A loop tyrosine stands out in this site on the PilT protein domain protein from Vulcanisaeta distributa. Beside it, helices present a methionine-rich surface bordered by charged side chains. The starting design, a 93-residue minibinder, lays helix 3 across this surface, with helices 2 and 4 meeting its edges.

Target sequence: MSYLFDASSIMNITKYLRRDAVKVLRNNYVLDLTIYEVGNAIWRETALLKYLVEDEALTMYKDMLKIFSYMNIVKPKNPELVLNLAMKIRLTYYDAAYVTVASEEDLTLVTDDKKLIKVINDNRKAIIELLHKDVTVKSSDIFIGRNKQ

Starting binder: SARRLVDAAERALRERAERKDAGEPSDDDWESIARALQAYADELVDIVFGPDDSERKFVFGMAISLRADKARAEGRSPLEFVDDDIERLRRIA

Here is the predicted structure of the unmutated complex.
């Protein structure tokens, strides 16, 4: 079973598992987009709210880049299909990229974005019609186990 | 009100840190303090920025972990560490 992690799930996994995150993430998948999403999240807190000082931001991002180096970094083979899916089921283009790549690569999508999970579940017929296969979605809780605390 | 809940969480966090401050806190004591501070930060983010701001929770949580590791390595008091980071977080609110 191979997994495609979105930014939300990778962020939660690395936050909760810290040094053990690689045991979960190694040899699994992210988008090239995910690298930008993480970088932007870190940048925003240094540039706009100033909670994070620059040395901390660089250390944090370096740690994330090391994790990504153990993963398969992929992108959509069919970006037109990404746009079609986004419009048909009202996802952002970026969320549709995750769903489309999960379909293209036969991966289980791991996301903690509850709105994305709901849209996928509410639109399974349209997803199957457009992508010609269902897309399995899980939360990072299957790796962290925090829901029963 | 939301402010009363935040104040209660801060008191509980400081009391936890004070109990770990005696003697030489273990690595597990520091991990417990960091996790409690992360939970406090998550609640603050929910109140100030909304429950869907998972990116901010990630960055705040990772920053807390980095700072806790540094504070432990420097032999700082858990209570001093917690007080400092609570003040950083309150400036955002």
């Amino acid at each position: 079973m191979s997994y495609l992690f979105d930014a939300s799930s990778i962020m939660n996994i690395t936050k909760y598992l810290r040094r053990d995150a690689v045991k979960v993430l190694r040899n699994n998948y992210v988008l090239d987009l995910t690298i930008y999403e993480v970088g932007n999240a870190i940048w925003r807190e240094t540039a706009l709210l100033k909670y994070l000082v620059e040395d901390e931001a660089l250390t944090m991002y370096k740690d994330m880049l090391k994790i990504f180096s153990y993963m398969n970094i992929v992108k959509p083979k069919n970006p037109e299909l990404v746009l079609n899916l986004a419009m048909k089921i009202r996802l952002t283009y970026y969320d549709a990229a995750y769903v489309t790549v999960a379909s293209e690569e036969d991966l289980t999508l791991v996301t903690d974005d509850k709105k994305l999970i709901k849209v996928i579940n509410d639109n399974r017929k349209a997803i199957i019609e457009l992508l010609h296969k269902d897309v399995t979605v899980k939360s990072s809780d299957i790796f962290i186990g925090r829901n029963k605390q | 009100s939301a402010r009363r809940l935040v104040d209660a969480a801060e008191r509980a966090l400081r009391e936890r840190a004070e109990r770990k401050d005696a003697g030489e806190p273990s690595d597990d004591d520091w991990e417990s303090i960091a996790r409690a501070l992360q939970a406090y930060a998550d609640e603050l983010v929910d109140i100030v920025f909304g429950p869907d701001d998972s990116e901010r929770k990630f960055v705040f949580g990772m920053a807390i972990s980095l700072r806790a590791d540094k504070a432990r390595a420097e032999g700082r008091s858990p209570l001093e560490f917690v007080d400092d980071d609570i003040e950083r977080l309150r400036r955002i609110a």

All structures and changes in binding described here are computed, and none has been confirmed by measurement. Each trial modifies the best design so far, called the current lead, and replacements are carried forward only where stated.

## Trial 1: F60V

Computed against the starting design, F60V is positive for binding and becomes the current lead. In helix 3, valine keeps the phenylalanine's contact with target Tyr51 but gives up that with target Glu45. The contacts do not explain the gain.

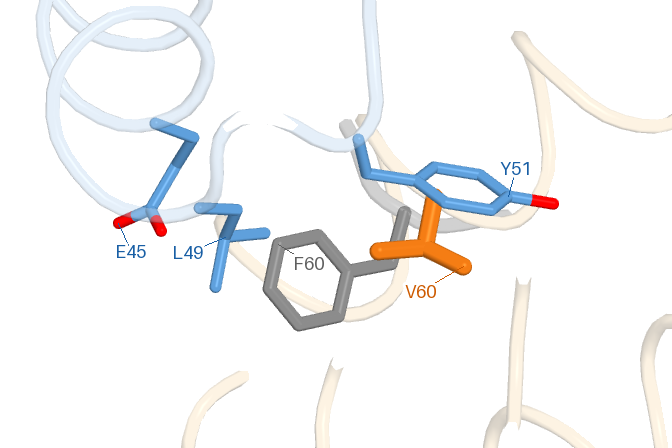
F60V beside target Glu45, Leu49 and Tyr51, with the old side chain gray, the new one orange and target residues blue. Each close-up shows one of several predicted models, with close polar atoms joined by dashes; the text follows the consensus of the predictions, so the two can differ.

## Trial 2: I64L

The binder with I64L is expected to bind far less avidly than the current lead. Either side chain only grazes target Tyr51, but binder Arg56 and Val59 lose contact with target Leu49 and Ile42, respectively. The altered branching may disturb how helix 3 sits.

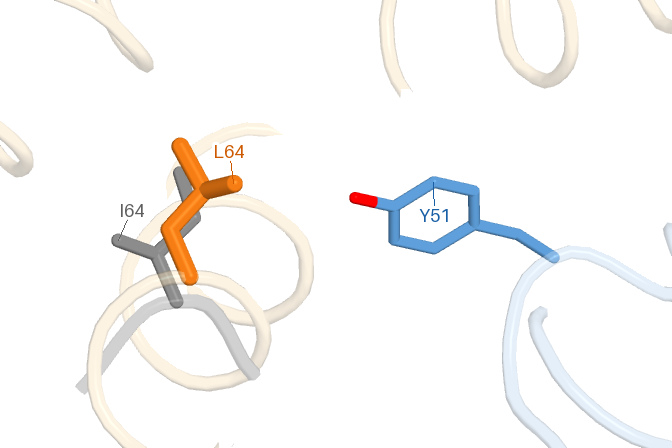
I64L beside target Tyr51.

## Trial 3: V59E

With V59E, interaction is predicted to be strongly disfavoured. Binder Val59 lies against target Ile42, Glu45, Leu52 and Met60, whereas the variant cannot be placed reliably. A carboxylate probably fares badly among nonpolar side chains and next to another acid.

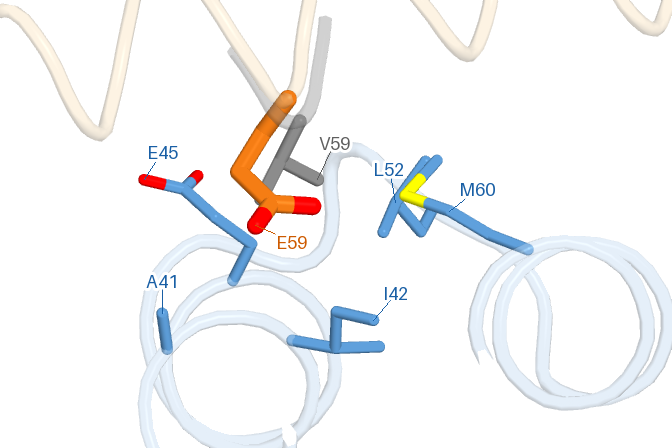
V59E among target Ile42, Glu45, Leu52 and Met60.

## Trial 4: E31D and F58M

Introduced together, E31D and F58M leave predicted binding about the same and are not kept. In helix 2, Asp31 preserves the salt bridge to target Arg18. Binder residue 58 still touches target Met11 but trades target Met64 for Ser8 and Asn12.

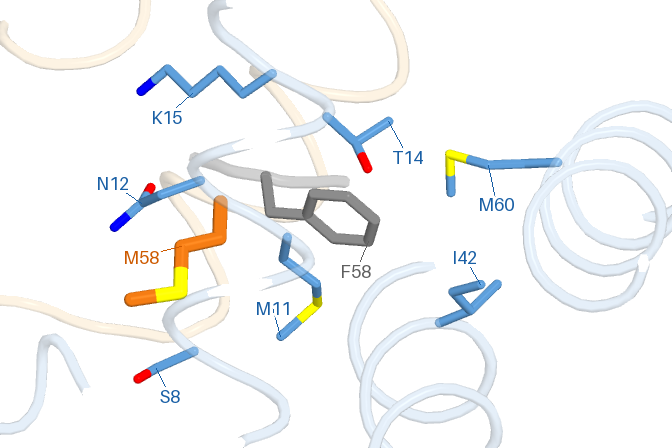
F58M near target Ser8, Met11 and Asn12.

## Trial 5: K20L and F58W

If K20L and F58W are introduced, binding is predicted to improve, and both join the current lead. Binder Trp58 retains the contacts with target Met11 and Met64, reaches Val38 and Ile42, and hydrogen-bonds to Thr14 and the Met11 backbone. Its larger ring and indole NH plausibly suit a nonpolar pocket with a polar rim. Residue 20, in helix 1, has no lasting target contact in either form, although its contribution is not tested separately.

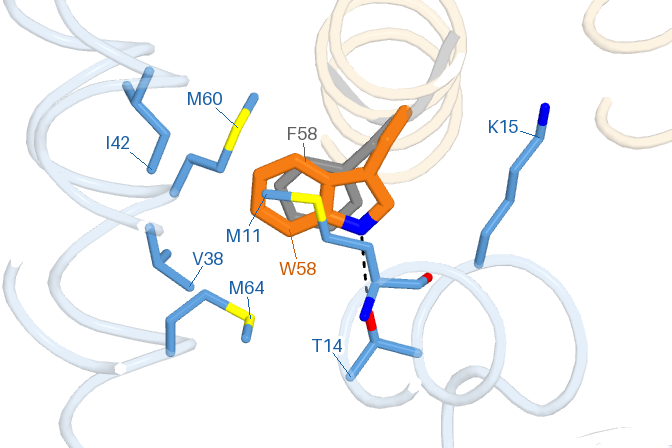
F58W among target Met11, Thr14, Val38, Ile42 and Met64.

## Trial 6: E31N and A63P

Compared with the current lead, E31N with A63P is computed to be negative for binding. Binder Asn31 exchanges salt bridges to target Arg18 and Arg19 for a hydrogen bond to Arg18. Binder residue 63 shifts from target Tyr51 and Leu52 to Leu52 and Met60. Both the lost charge and proline's tendency to distort a helix could contribute.

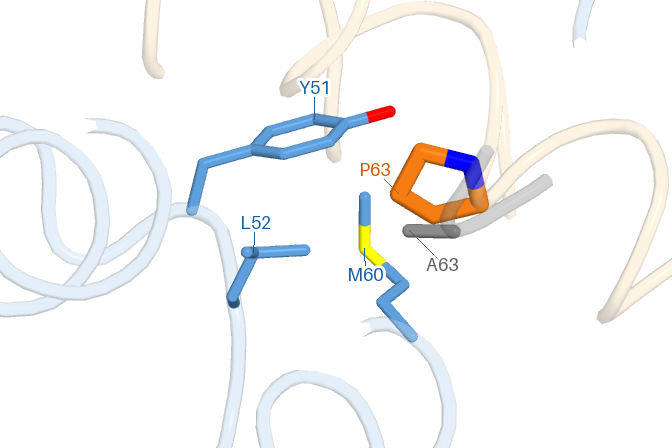
A63P near target Tyr51, Leu52 and Met60.

## Trial 7: E31Q and V59I

The binder carrying E31Q and V59I is expected to bind less avidly than the current lead. Its neutral Gln31 forfeits the salt bridges to target Arg18 and Arg19. Binder Ile59 keeps target Glu45 but touches Ile42 in place of Met60, so the cost may lie in charge, fit or both.

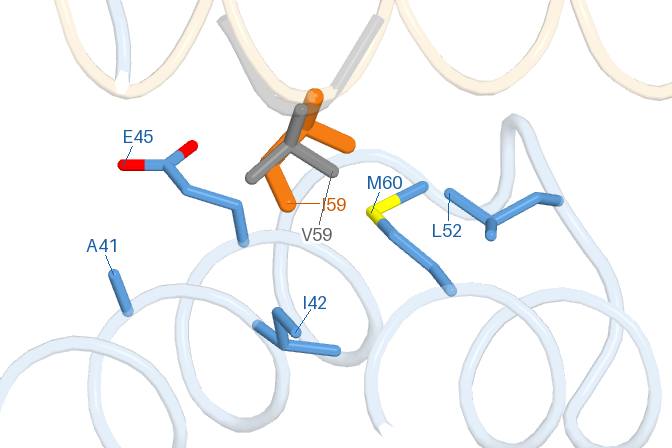
V59I near target Ile42, Glu45 and Met60.

## Trial 8: R72K

Under R72K, the modelled interaction is essentially unaffected, and the current lead stands. Arg72 of helix 3 lies near the similarly charged target Arg19, while lysine makes no persistent contact. Any repulsion relieved appears to matter little.

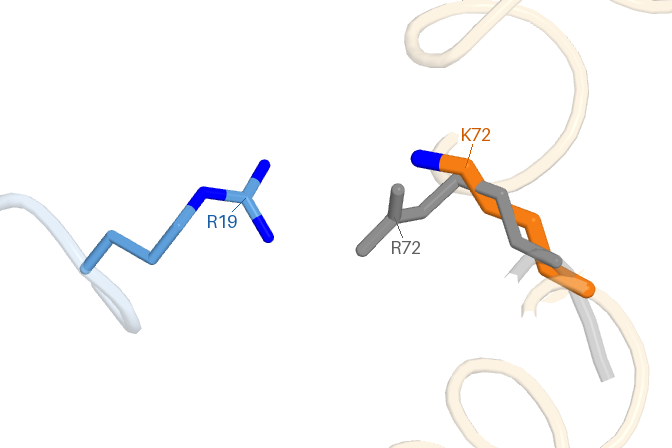
R72K near target Arg19.

## Trial 9: A34L and V60F

Introduced into this binder, A34L and V60F improve predicted binding, and both are kept. Leu34 in helix 2 rests on target Arg18, which alanine did not reach, while binder residue 60 touches target Tyr51 either way. Because valine was preferred earlier, leucine packing along the arginine side chain is the likelier source of the gain, but its effect is not isolated.

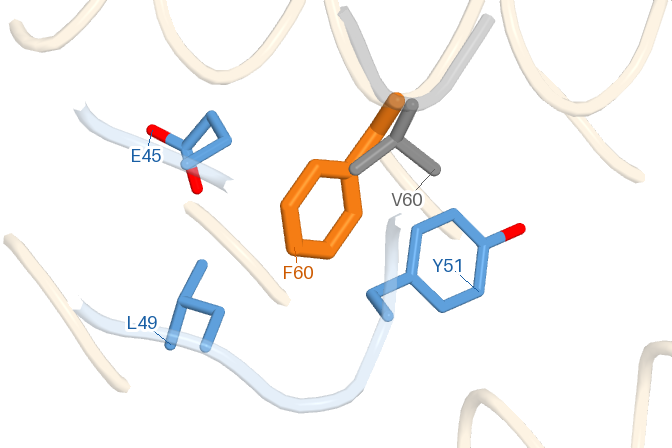
V60F beside target Glu45, Leu49 and Tyr51.

## Trial 10: M62F and I64L

If M62F and I64L are made, binding is predicted to weaken. Binder Met62 spans target Thr14, Lys15 and Met60, whereas the rigid phenylalanine meets Met60 and Met64. Binder residue 64 still only brushes target Tyr51, but I64L was unfavourable alone and may account for the loss.

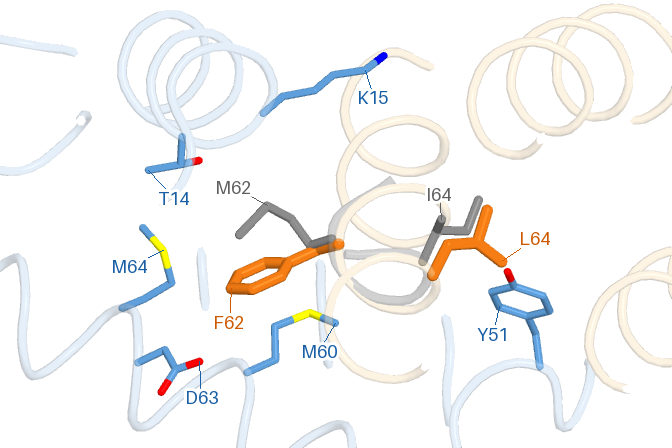
M62F and I64L with target Thr14, Lys15, Tyr51, Met60 and Met64.

## Trial 11: R35E and F60V

The computed effect of R35E with F60V is negative for binding. Arg35 in helix 2 hydrogen-bonds to the backbone of target Lys15 and Tyr16; glutamate cannot donate these bonds and pairs with target Lys148 instead. Binder Val60 keeps the contact with target Tyr51, making the missing arginine the more probable cause.

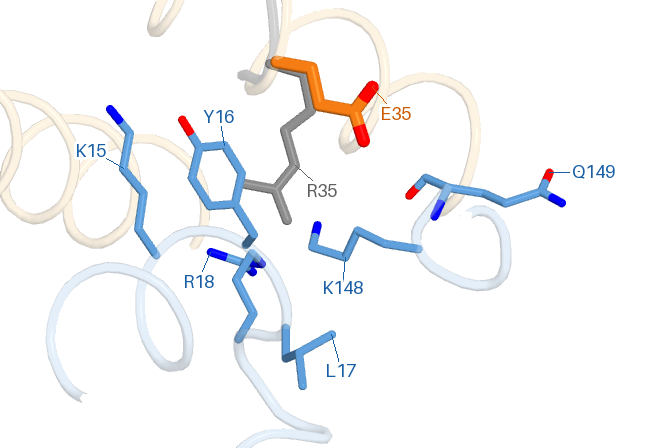
R35E with target Lys15, Tyr16, Arg18 and Lys148.

## Trial 12: D85F and I92M

With D85F and I92M in helix 4, the binder is expected to hold the target less tightly. Its Met92 maintains contact with target Tyr51, but Phe85 loses the aspartate's hydrogen bond to that residue, and binder Arg88 and Leu89 also disengage. The enclosure around the tyrosine seems to loosen.

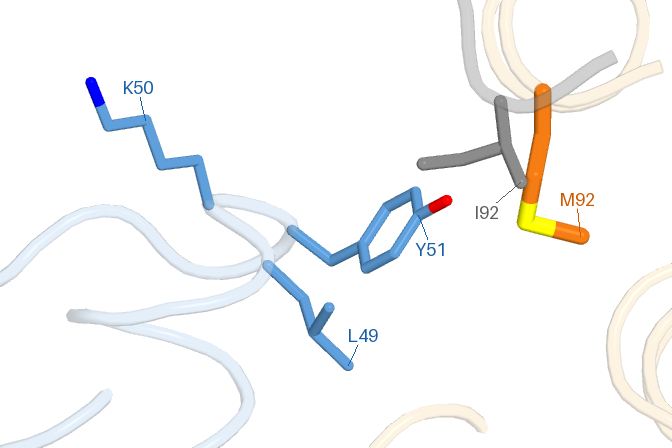
I92M near target Leu49, Lys50 and Tyr51.

## Trial 13: E31K and Q38H

In the variant with E31K and Q38H, interaction is predicted to be disfavoured. Binder His38 meets target Lys15 more fully than glutamine did, but binder Lys31 loses the salt bridge to target Arg18, and binder Arg35 loses its backbone hydrogen bonds to the target. Charge reversal may push helix 2 from this basic edge.

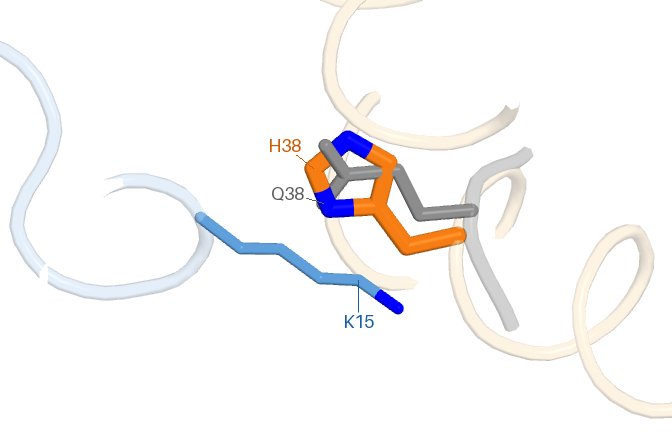
Q38H beside target Lys15.

## Trial 14: W58F and F60L

Together, W58F and F60L impair modelled binding. Binder Phe58 retains target Met11 and Met64 but lacks the indole's hydrogen bonds and its reach to Val38 and Ile42. Binder Leu60 still touches target Tyr51. The result agrees with a preference for tryptophan, though leucine may share the cost.

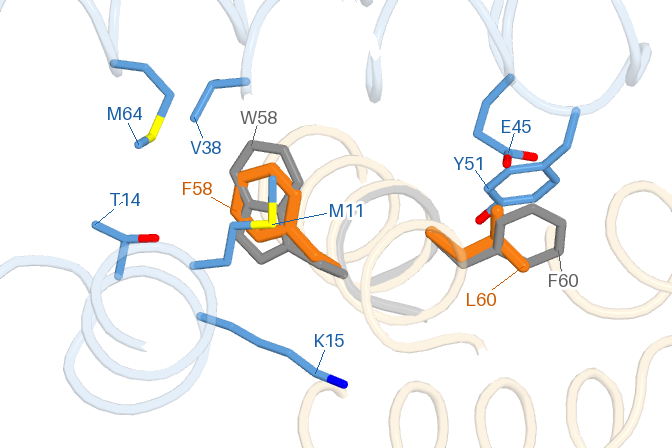
W58F and F60L with target Met11, Thr14, Val38, Tyr51 and Met64.

## Trial 15: G61Y and A63G

If G61Y and A63G enter helix 3, binding is expected to weaken. Binder Tyr61 gains packing and a backbone hydrogen bond at target Lys15, while binder Gly63 only skims target Tyr51, on which alanine rested. Binder Leu34 and Arg35 also lose contacts, suggesting that the new ring crowds helix 2.

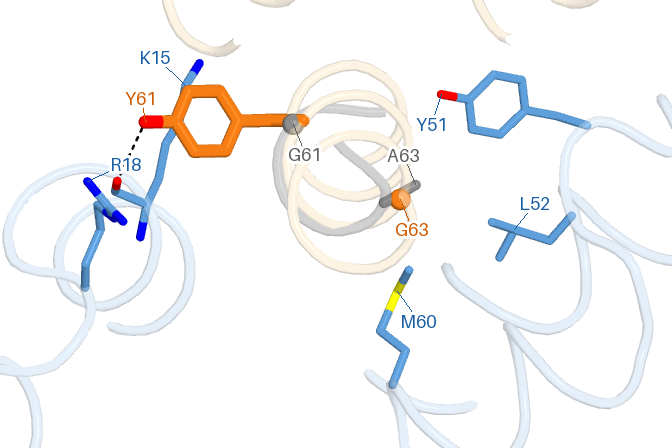
G61Y and A63G with target Lys15, Arg18 and Tyr51.

## Trial 16: F60L and S65K

Computed against the current lead, F60L with S65K is strongly negative for binding. Binder Leu60 stays on target Tyr51, but Lys65 in helix 3 places a positive charge beside target Arg18, where serine made a hydrogen bond. Repulsion plausibly explains much of the loss.

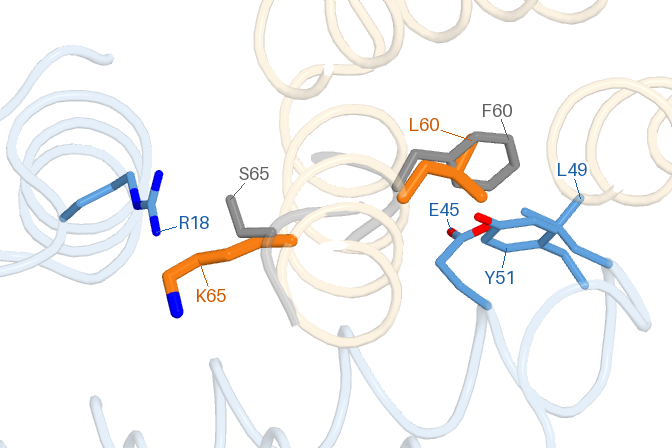
F60L and S65K with target Arg18 and Tyr51.

## Trial 17: F49L and F60L

The binder with F49L and F60L is predicted to bind less avidly than the current lead. Its residue 49, in helix 2, has no stable target contact before or after, and its Leu60 touches target Leu49 as well as Tyr51. These contacts leave the decline unexplained.

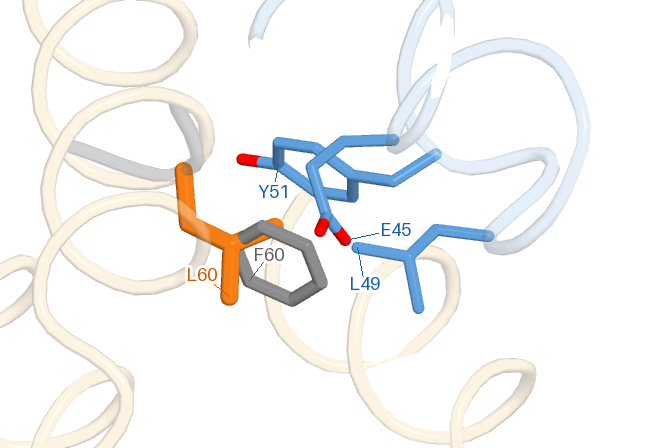
F60L beside target Glu45, Leu49 and Tyr51.

## Trial 18: M62F and R88F

With M62F and R88F, the computed interaction is disfavoured. Binder Phe62 again leaves target Thr14 and Lys15 for Met64. In helix 4, Phe88 loses the arginine's salt bridge to target Glu56 and most of its contact with Tyr51, from which binder Arg67 partly withdraws. Either replacement could be responsible.

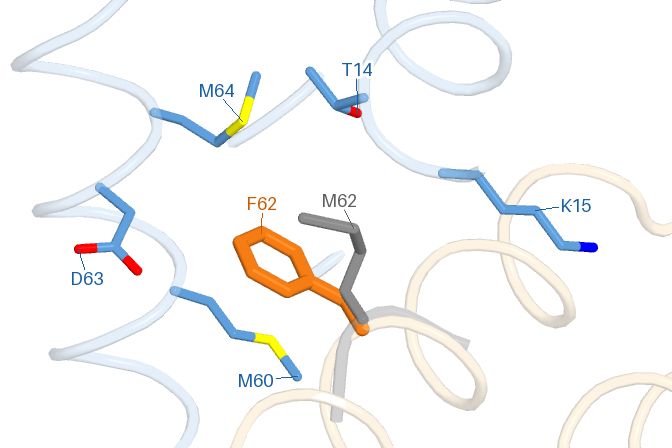
M62F among target Thr14, Lys15, Met60 and Met64.

## The final design

The best design is that of trial 9, which is predicted to bind far better than the start and has a confidently modelled interface. It carries K20L, A34L and F58W, position 60 having returned to phenylalanine.

Final binder: SARRLVDAAERALRERAERLDAGEPSDDDWESILRALQAYADELVDIVFGPDDSERKWVFGMAISLRADKARAEGRSPLEFVDDDIERLRRIA

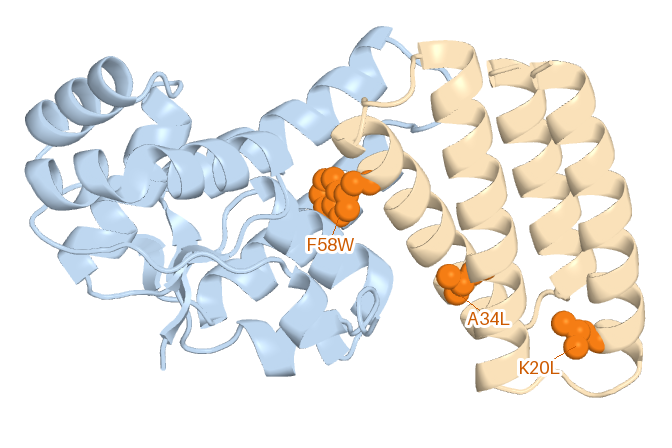
The final complex, with the target pale blue, the binder pale orange and side chains that differ from the start as orange spheres.

The predictions favour a closely fitted, largely nonpolar face on helix 3: tryptophan at 58 for packing and hydrogen bonding, compact valine at 59, and probably flexible methionine at 62 and alanine at 63. Around target Tyr51, they favour packing from binder Phe60 (or valine), Leu89 and Ile92, supported by the polar contacts of Arg67, Asp85 and Arg88. The basic edge from target Lys15 to Arg19 appears best met by binder acids at 31, 42 and 69, leucine at 34, serine at 65 and an arginine at 35 that bonds to the target backbone.

The largest predicted losses argue against glutamate at binder position 59, leucine at 64 and, although tested only in a pair, lysine at 65. Other paired trials caution against removing the acid at 31, putting proline in helix 3, or introducing aromatic rings at 61, 62, 85 and 88.